A tyrosine on one of the target's helices sits at the heart of this site, offering a flat aromatic face and a polar hydroxyl among leucines and charged side chains. The target is a DtxR family transcriptional regulator from a Thermococci archaeon, possibly a single domain of it, and the binder is a nanobody.

Target sequence: MPVTHRLEDYLKAIFLLTLGGRVTRVKEISEALGVSRSTVTSALRTLSEKGLVKHEHYGYVELTPRGAELARALYERNKLLHVFLREILGVNEEVAERDACSMEHHLSAETLEKIKELVVEAMRKDNRRLSDLGPGEEGKVLRIVGHPIIKKKLLGMGITPGVKIRVERVAPLGDPIEVKAGGTLLSLRKEEADCIWVDQ

Starting nanobody: QVQLQESGGGLVQPGGSLRLSCAASGSISSFDVLGWYRQDPGKGRELVALIADHSKILYAGSVKGRFTISRDNAKNTVYLEMSSLKPEDTAVYYCNAIRLRSGGGVENFWGQGTQVTVSS

Co-folded model of the target and the binder:
């Protein structure tokens, strides 16, 4: 059975294919989406009727200004969800790509806005991972992101949101990292420190 | 402001391989889309491959399975691995970097191009 695609998938594909300031063609869209040229032509007719694309003589395709605006919003929504899954939830790349695609059409505007707020806060330049701190630097734990086994270990060690944590020593090879958390001296692997985000 | 410089082009026999590199004067992690285009004399530029920030990759059908786009953010470099080259792949290859700005603007940067010639 051929792969079926929403009209939004066509808009996103056309957006990516035309970003370099050029038009695209039915053949290119068909190849990008893995669907027949007749299927692409039907989708383009619908998109043209909606004022989102222009399908010019000799088969060239471009987005209208309205089409480009919508396509950009769809791209940015997918990017936002991907960042959320990767950087906030710690989901691996393959799962993040799949889940972002599954989620993007099913979330309310309110939910997307809350996700955006979390992503913006998490990506502030002054938020760093514990592994990025040198000896004598400290921060307050914001969150722990990563593999559940590591998260459980860190929580069991008393490394929880709100706890002040300071790097005391970094071994010559960069691993382990000695930290003081809640008055207790702890030794962390670099991969464990990579999971700890701090506010400075 | 951002400058892109391609390298790695040259003359190769059909069936051969080349690796193109595109070095950026600034961080490539700030760009939303990185890509390769090619142009035959007297024709418009056509897309070869692109990669978006979350690893979404698109290839032109004519190169799918033969070319691979990748990036190395630490070296601020984008690559195009080309294999099973054909005479019809002969073109000037251009690196492209695109940043989407707040308010709907698009910053679009191009390299100077590198010649790839596949000759029997």
């Amino acid at each position: 059975m051929p792969v079926t695609h929403r009209l939004e998938d066509y808009l996103k594909a056309i957006f990516l294919l035309t970003l370099g300031g050029r038009v695209t063609r039915v053949k290119e869209i068909s190849e990008a989406l893995g669907v027949s040229r007749s299927t692409v032509t039907s989708a383009l007719r619908t998109l043209s009727e909606k004022g989102l694309v222009k399908h010019e003589h000799y088969g060239y395709v471009e987005l209208t200004p309205r089409g480009a605006e919508l396509a950009r919003a769809l791209y940015e929504r997918n990017k936002l969800l991907h960042v959320f899954l990767r950087e906030i939830l710690g989901v691996n790349e393959e799962v993040a790509e799949r889940d972002a695609c599954s989620m993007e059409h099913h979330l309310s505007a309110e939910t997307l806005e809350k996700i955006k707020e979390l992503v913006v806060e998490a990506m502030r330049k002054d938020n760093r991972r514990l592994s990025d701190l040198g000896p004598g630097e400290e921060g307050k734990v914001l969150r722990i992101v990563g593999h559940p086994i590591i998260k459980k270990k860190l929580l069991g060690m008393g490394i929880t949101p709100g706890v002040k944590i300071r790097v005391e020593r970094v071994a010559p090879l960069g691993d382990p990292i000695e930290v003081k958390a809640g008055g207790t001296l702890l030794s962390l692997r670099k991969e464990e420190a990579d999971c700890i985000w701090v506010d400075q | 402001q951002v400058q892109l410089q391609e390298s790695g082009g040259g003359l190769v026999q059909p069936g051969g391989s080349l690796r193109l590199s595109c070095a950026a004067s600034g961080s490539i992690s700030s760009f939303d889309v990185l890509g390769w285009y090619r142009q035959d004399p007297g024709k418009g530029r056509e897309l070869v491959a692109l990669i978006a920030d979350h690893s979404k990759i698109l290839y032109a059908g004519s190169v799918k399975g033969r070319f691979t786009i990748s990036r190395d953010n630490a070296k601020n470099t984008v690559y195009l691995e080309m294999s099973s080259l054909k005479p019809e792949d002969t073109a000037v290859y251009y690196c492209n970097a695109i940043r989407l700005r707040s308010g709907g603007g698009v910053e679009n940067f191009w390299g100077q191009g590198t010649q790839v010639t596949v000759s029997s």

Numbering runs sequentially along each chain, with no antibody scheme, and the central tyrosine is the target's Tyr75. All structures and binding outcomes here are computed, and none has been measured. Each mutant is made from the incumbent, the best design so far, and compared with it.

The first mutant is N108L, in CDR3, where the binder's Asn108 only grazes the target's Leu19, Gly20 and Gly21. Predicted affinity decreases sharply, and the starting design stays. No reliable pose emerges. This glycine-rich stretch offers mostly backbone, which may suit an amide better than a side chain unable to hydrogen bond.

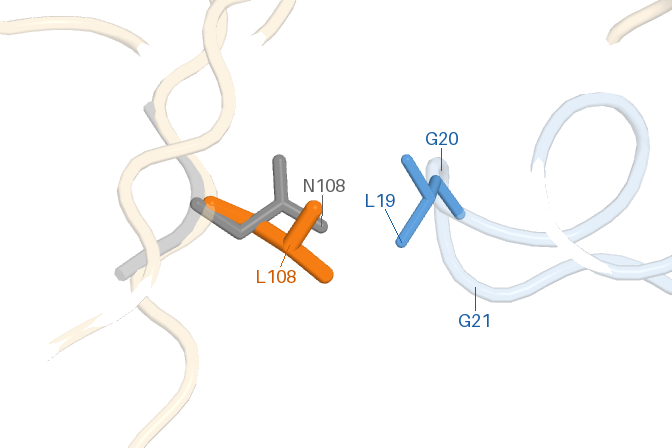
N108L overlaid on the earlier pose beside target Leu19, Gly20 and Gly21, with the old side chain gray, the new one orange and target residues blue. Only one of the repeated predictions is pictured each time, with dashes for its possible hydrogen bonds; the text follows the consensus of the predictions, so the two can differ.

A52V enlarges a CDR2 alanine that lies at the edge of contact with the target's Tyr75. The replacement is expected to hurt badly and is dropped. The model cannot place this mutant with confidence, possibly because a branched side chain crowds a spot with room for only a methyl group.

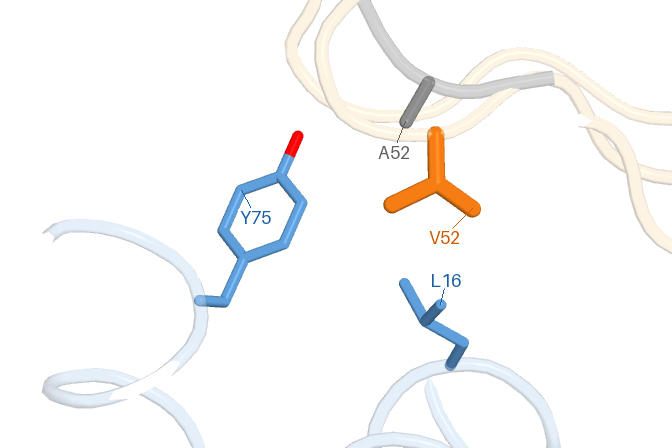
A52V overlaid on the earlier pose near target Leu16 and Tyr75.

D32A+L50Y+H54D alters CDR1 and CDR2 together. The binder's Asp32 has a salt bridge to target Lys79 and a backbone hydrogen bond with Tyr75. Binder Leu50 brushes target Leu16, while binder His54 hydrogen bonds to target Asn78 and rests on His82. The set is computed to be strongly unfavorable and is discarded. It yields no trustworthy pose, and no single replacement can be blamed.

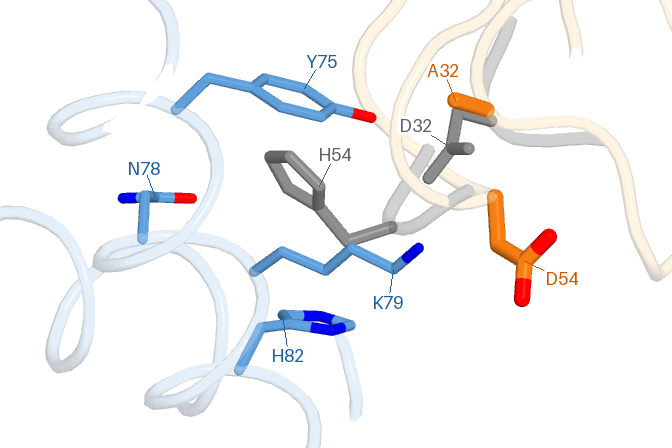
H54D and D32A overlaid on the earlier pose with target Tyr75, Asn78, Lys79 and His82.

D32K reverses the charge of the CDR1 aspartate that pairs with the target's Lys79 and bonds to Tyr75. It is predicted to destabilize the complex severely, so Asp32 remains. The pose becomes uncertain. Losing the salt bridge is a likely cause, perhaps compounded by repulsion between the lysines.

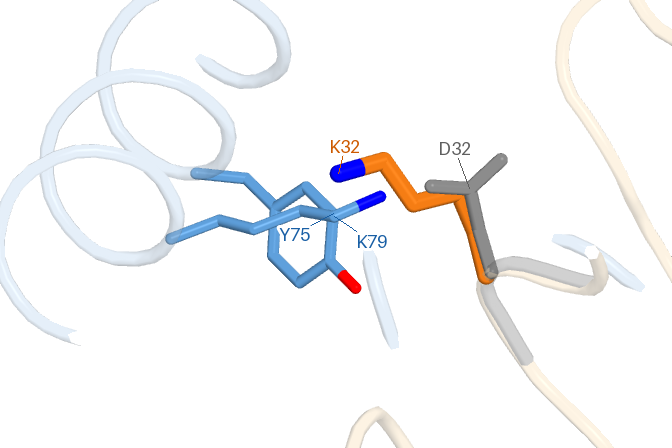
D32K overlaid on the earlier pose next to target Tyr75 and Lys79.

H54S shrinks the CDR2 histidine that bonds to the target's Asn78 and leans on His82. Predicted affinity is essentially unchanged, and the incumbent stands. Serine still reaches His82 but gives up Asn78, which suggests that this hydrogen bond contributes little.

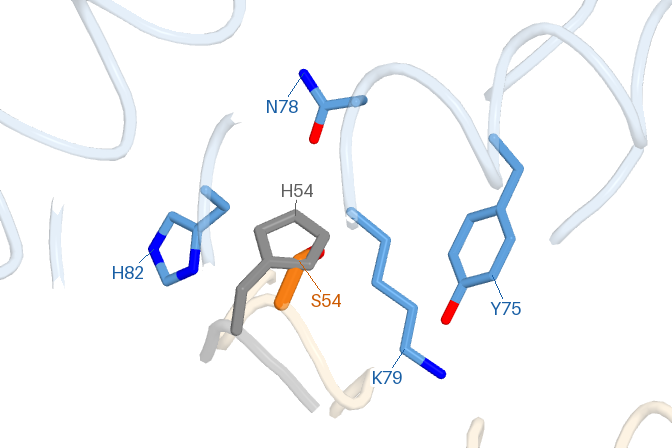
H54S with target Tyr75, Asn78, Lys79 and His82.

L50V shortens the CDR2 leucine that just reaches the target's Leu16. This is expected to hurt and is not kept. No dependable pose results, and so faint a contact does not readily explain the loss.

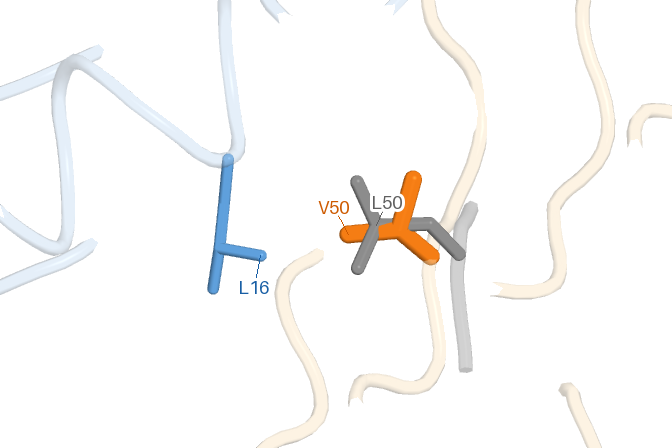
L50V beside target Leu16.

L58M puts a longer, more flexible side chain in place of the CDR2 leucine lying against the target's Ala32. The computed effect is neutral, so leucine stays. Methionine reaches target Leu16 and Leu17 as well as Ala32, and binder Asp53 meets Tyr75, but binder Trp110 leaves target Gly20. The gains and the loss may simply cancel.

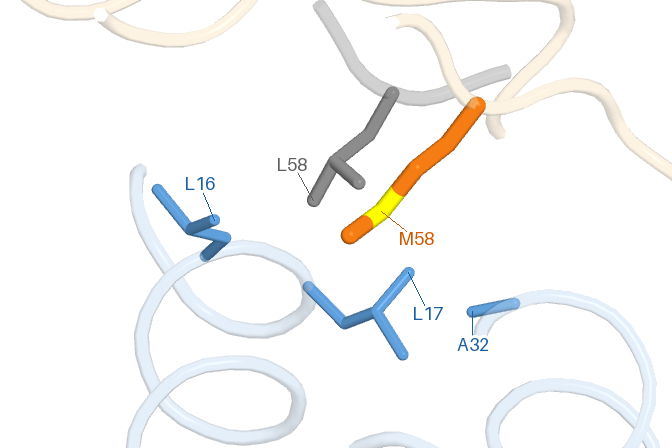
L58M among target Leu16, Leu17 and Ala32.

I98V trims a methyl group from the CDR3 isoleucine that presses on the target's Leu19. Predicted affinity increases, and this mutant becomes the incumbent. Valine keeps the Leu19 contact, although binder Gly105 loses its backbone bond to target Arg72 and binder Trp110 loses Gly20. The contacts do not account for the gain, but less bulk may let the surfaces settle together more easily.

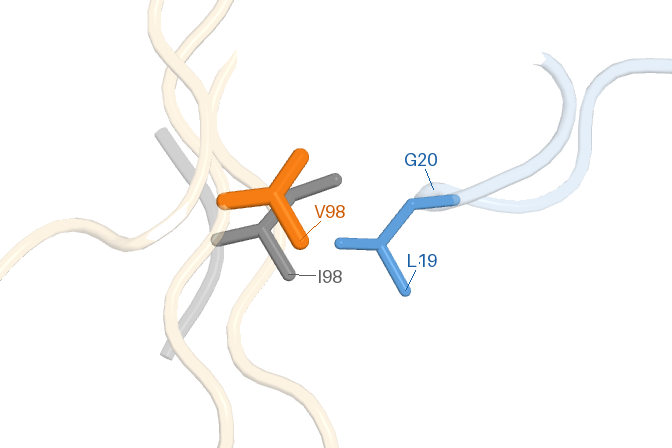
I98V next to target Leu19 and Gly20.

L100F introduces a ring where a CDR3 leucine nestles among the target's Phe15, Arg72 and Tyr75. It is computed to be unfavorable and is set aside. The pose shifts, with phenylalanine touching Phe15, Leu19 and Tyr75 but not Arg72. Binder Asp53 and Leu58 gain contacts, while binder Asp32 loses its bond to Tyr75 and Val98 comes off Leu19. With these neighbors, the ring seems to fit only by disturbing other interactions.

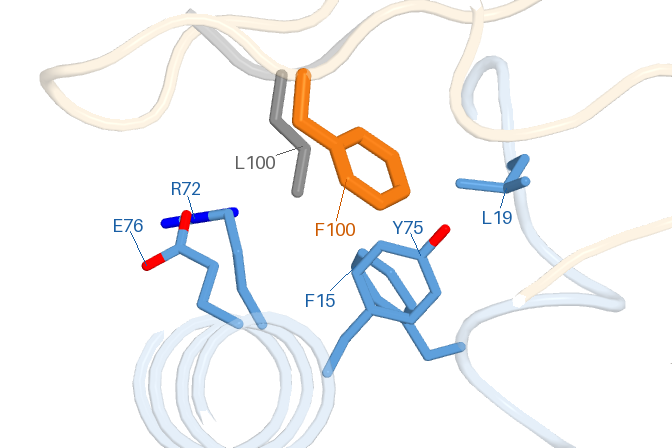
L100F with target Phe15, Leu19, Arg72, Tyr75 and Glu76.

L50F+G105N+N108H spans CDR2 and CDR3. In the incumbent, Leu50 sits against target Leu16, Gly105 skims target Arg72, and Asn108 hydrogen bonds to the backbone of target Gly20. The combination is predicted to destabilize the complex and goes no further. Phe50 moves to target Leu17, Asn105 finds no lasting partner, and His108 merely rests on Gly20. Binder Arg101 also loses its backbone bond to Arg72, and binder Leu58 trades target Ala32 for Glu28. The lost hydrogen bonds may matter, but the replacements cannot be judged separately.

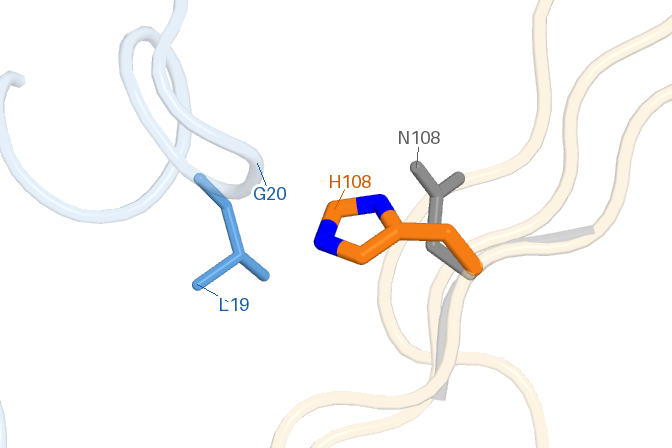
N108H near target Leu19 and Gly20, with the old binder overlaid on the new pose.

V98A cuts the CDR3 side chain touching the target's Leu19 down to a methyl group. This is expected to help, and Ala98 is carried forward in the new incumbent. Alanine still meets Leu19, and binder Val33 now reaches target Leu16. The progression from isoleucine to valine to alanine suggests that bulk here holds the binder away from the helix.

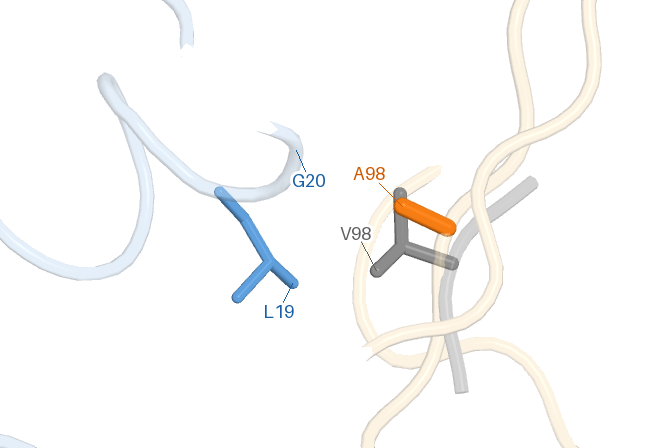
V98A beside target Leu19 and Gly20.

H54Y replaces a CDR2 histidine that by now only brushes the target's His82 and Glu93. Predicted affinity hardly moves, and the incumbent is retained. Tyrosine settles on His82, but hydrogen bonds from binder Ser55 to target Glu97 and from binder Asn96 to target Arg22 disappear, perhaps offsetting the added packing.

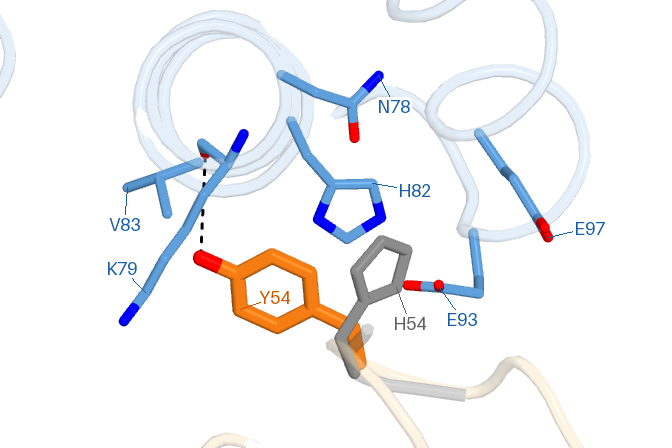
H54Y with target Asn78, Lys79, His82, Val83, Glu93 and Glu97.

D32G removes the CDR1 side chain at a position that lies against the target's Tyr75, hydrogen bonds to it and pairs with Lys79. The replacement is computed to be highly unfavorable and is rejected. No convincing pose remains. Glycine adds no repelling charge, so this and D32K together suggest that the present binding arrangement depends on the aspartate itself, though added loop flexibility may also count.

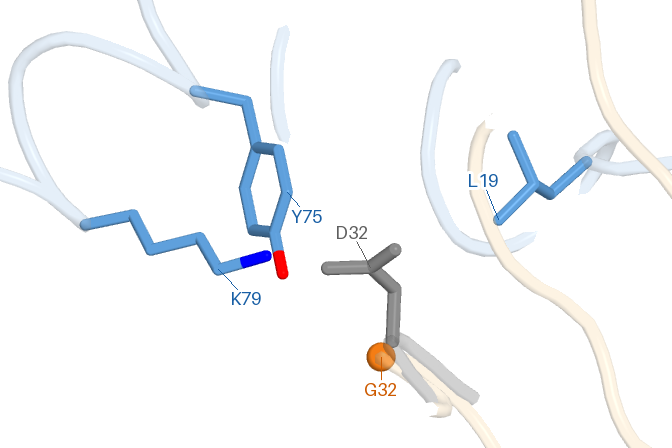
D32G overlaid on the earlier pose near target Leu19, Tyr75 and Lys79.

G105R adds a long, charged side chain to a CDR3 glycine that has a backbone bond with the target's Arg72. It is expected neither to help nor to hurt, and glycine stays. Arg105 makes no persistent target contact, while binder Tyr37 lets go of target Arg22 and binder Ser55 of target Glu97. These peripheral interactions appear dispensable.

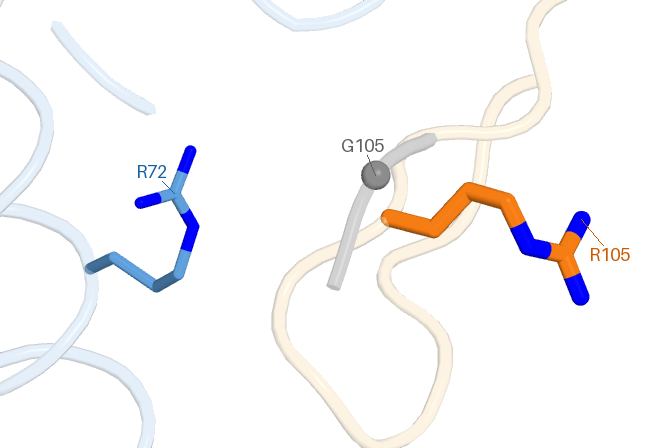
G105R next to target Arg72.

L100M swaps the branched CDR3 leucine, now surrounded by the target's Phe15, Arg72, Tyr75 and Glu76, for an unbranched side chain. Predicted affinity decreases, leaving the incumbent in place. Methionine keeps the other partners but loses Glu76. It probably fills the hollow less snugly and has more flexibility to give up.

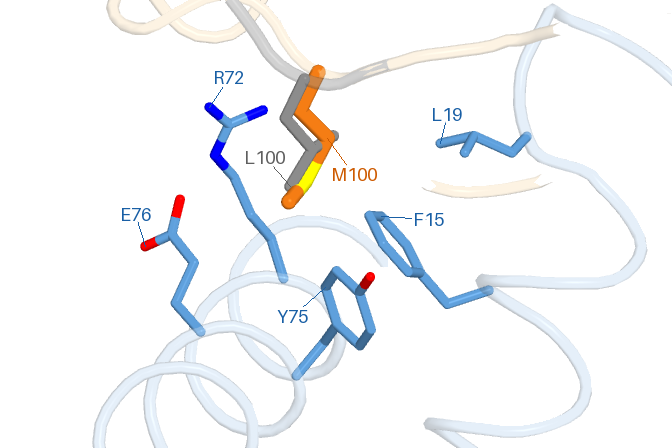
L100M among target Phe15, Leu19, Arg72, Tyr75 and Glu76.

D32I+D53T+N108R touches every CDR. The binder's Asp32 engages target Tyr75 and Lys79, its Asp53 lies on Tyr75, and its Asn108 sits against target Gly20 and bonds to that backbone. The set is predicted to destabilize the complex greatly and is abandoned. Its pose is unresolved. The damage is consistent with earlier results at binder positions 32 and 108, but cannot be apportioned.

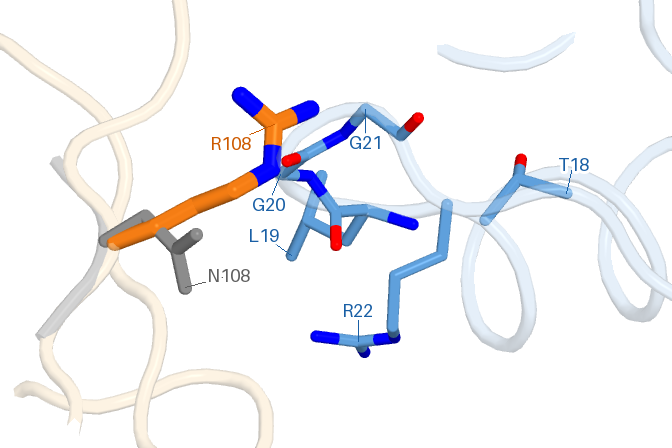
N108R overlaid on the earlier pose along target Thr18, Leu19, Gly20, Gly21 and Arg22.

H54Y+S55G+L100F changes CDR2 and CDR3. The binder's His54 is in marginal contact with target His82 and Glu93, and its Ser55 hydrogen bonds to target Glu93 and Glu97. Binder Leu100 occupies the hollow of target Phe15, Arg72, Tyr75 and Glu76. Predicted affinity increases greatly, and the whole set passes into the new incumbent.

The pose shifts. Tyr54 lies across the target's Tyr75, Lys79 and His82, Gly55 only grazes Glu93, and Phe100 meets Phe15, Leu19, Arg72 and Tyr75. Binder Tyr37 gains packing and a hydrogen bond at the backbone of target Gly20, and binder Leu50 gains target Leu16, while binder Asp32 loses both Tyr75 and Lys79. H54Y alone was computed to be neutral, L100F was unfavorable in the Val98 design, and S55G is untested alone, so the credit belongs to the combination. Glycine may free CDR2 to seat its tyrosine, and Ala98 may leave room for the phenylalanine.

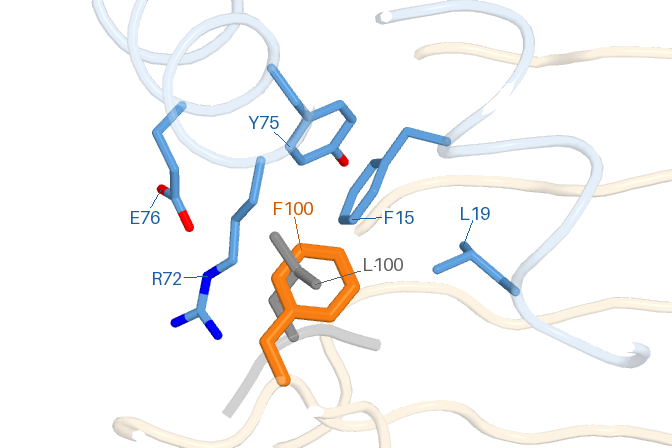
L100F with target Phe15, Leu19, Arg72, Tyr75 and Glu76.

Y54T exchanges the CDR2 ring covering the target's Tyr75, Lys79 and His82 for a small polar side chain. It is expected to hurt severely, so tyrosine stays. Threonine still touches Tyr75 and Lys79 and makes a backbone bond with His82. Binder Asp32 regains its bond and salt bridge, and binder Ala52 meets Tyr75, but binder Lys56 loses target Leu16 and its salt bridge to Glu97. The ring apparently supports the shifted arrangement, which would explain why position 54 matters here after tolerating serine in the starting design.

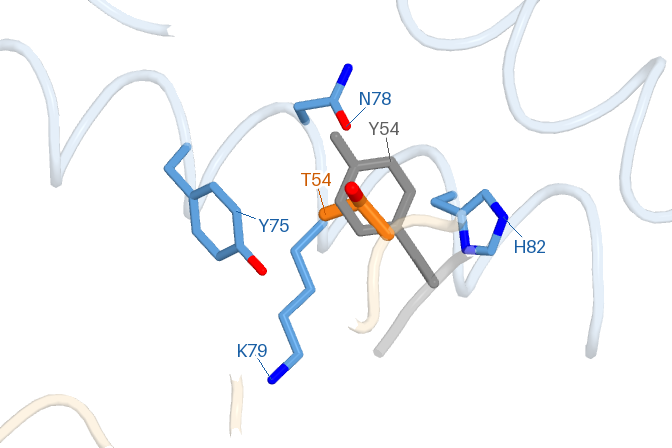
Y54T near target Tyr75, Asn78, Lys79 and His82, with the old binder overlaid on the new pose.

The best design overall carries H54Y+S55G+I98A+L100F. Its predicted affinity is far above that of the start, and its interface is modelled with confidence.

Final nanobody: QVQLQESGGGLVQPGGSLRLSCAASGSISSFDVLGWYRQDPGKGRELVALIADYGKILYAGSVKGRFTISRDNAKNTVYLEMSSLKPEDTAVYYCNAARFRSGGGVENFWGQGTQVTVSS

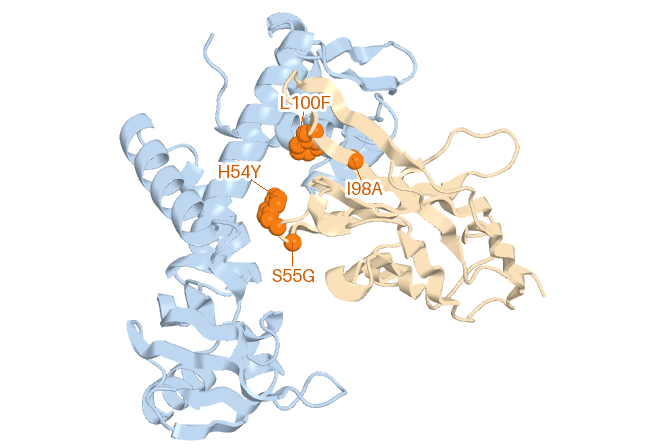
The final complex, with the target pale blue, the binder pale orange and side chains that differ from the start as orange spheres.

The predictions favor aromatic side chains on either side of the target's Tyr75: binder Tyr54 toward Lys79 and His82, and binder Phe100 toward Phe15, Leu19 and Arg72. They favor these together, alongside Gly55 and a small residue at binder position 98. Around this core, the binder's Val33, Leu50, Leu58 and Val106 cover the nonpolar patch of target Leu16, Leu17, Leu19 and Ala32. The backbone of target Leu19 and Gly20 suits hydrogen bonding side chains, supplied by binder Asn108 and Tyr37, with binder Trp110 resting on Gly20. Backbone bonds also link binder Arg101 to target Arg72 and binder Gly61 to target Glu31.

An acidic partner for the target's Lys79 appears worth keeping, whether binder Asp32 in the earlier pose or Asp53 in the final one, as does binder Lys56 opposite target Glu97. The predictions argue against bulk at binder positions 52 and 98, valine at 50, methionine at 100, leucine at 108 and threonine in place of Tyr54. They also argue against replacing Asp32, although that is tested only before the pose shifts.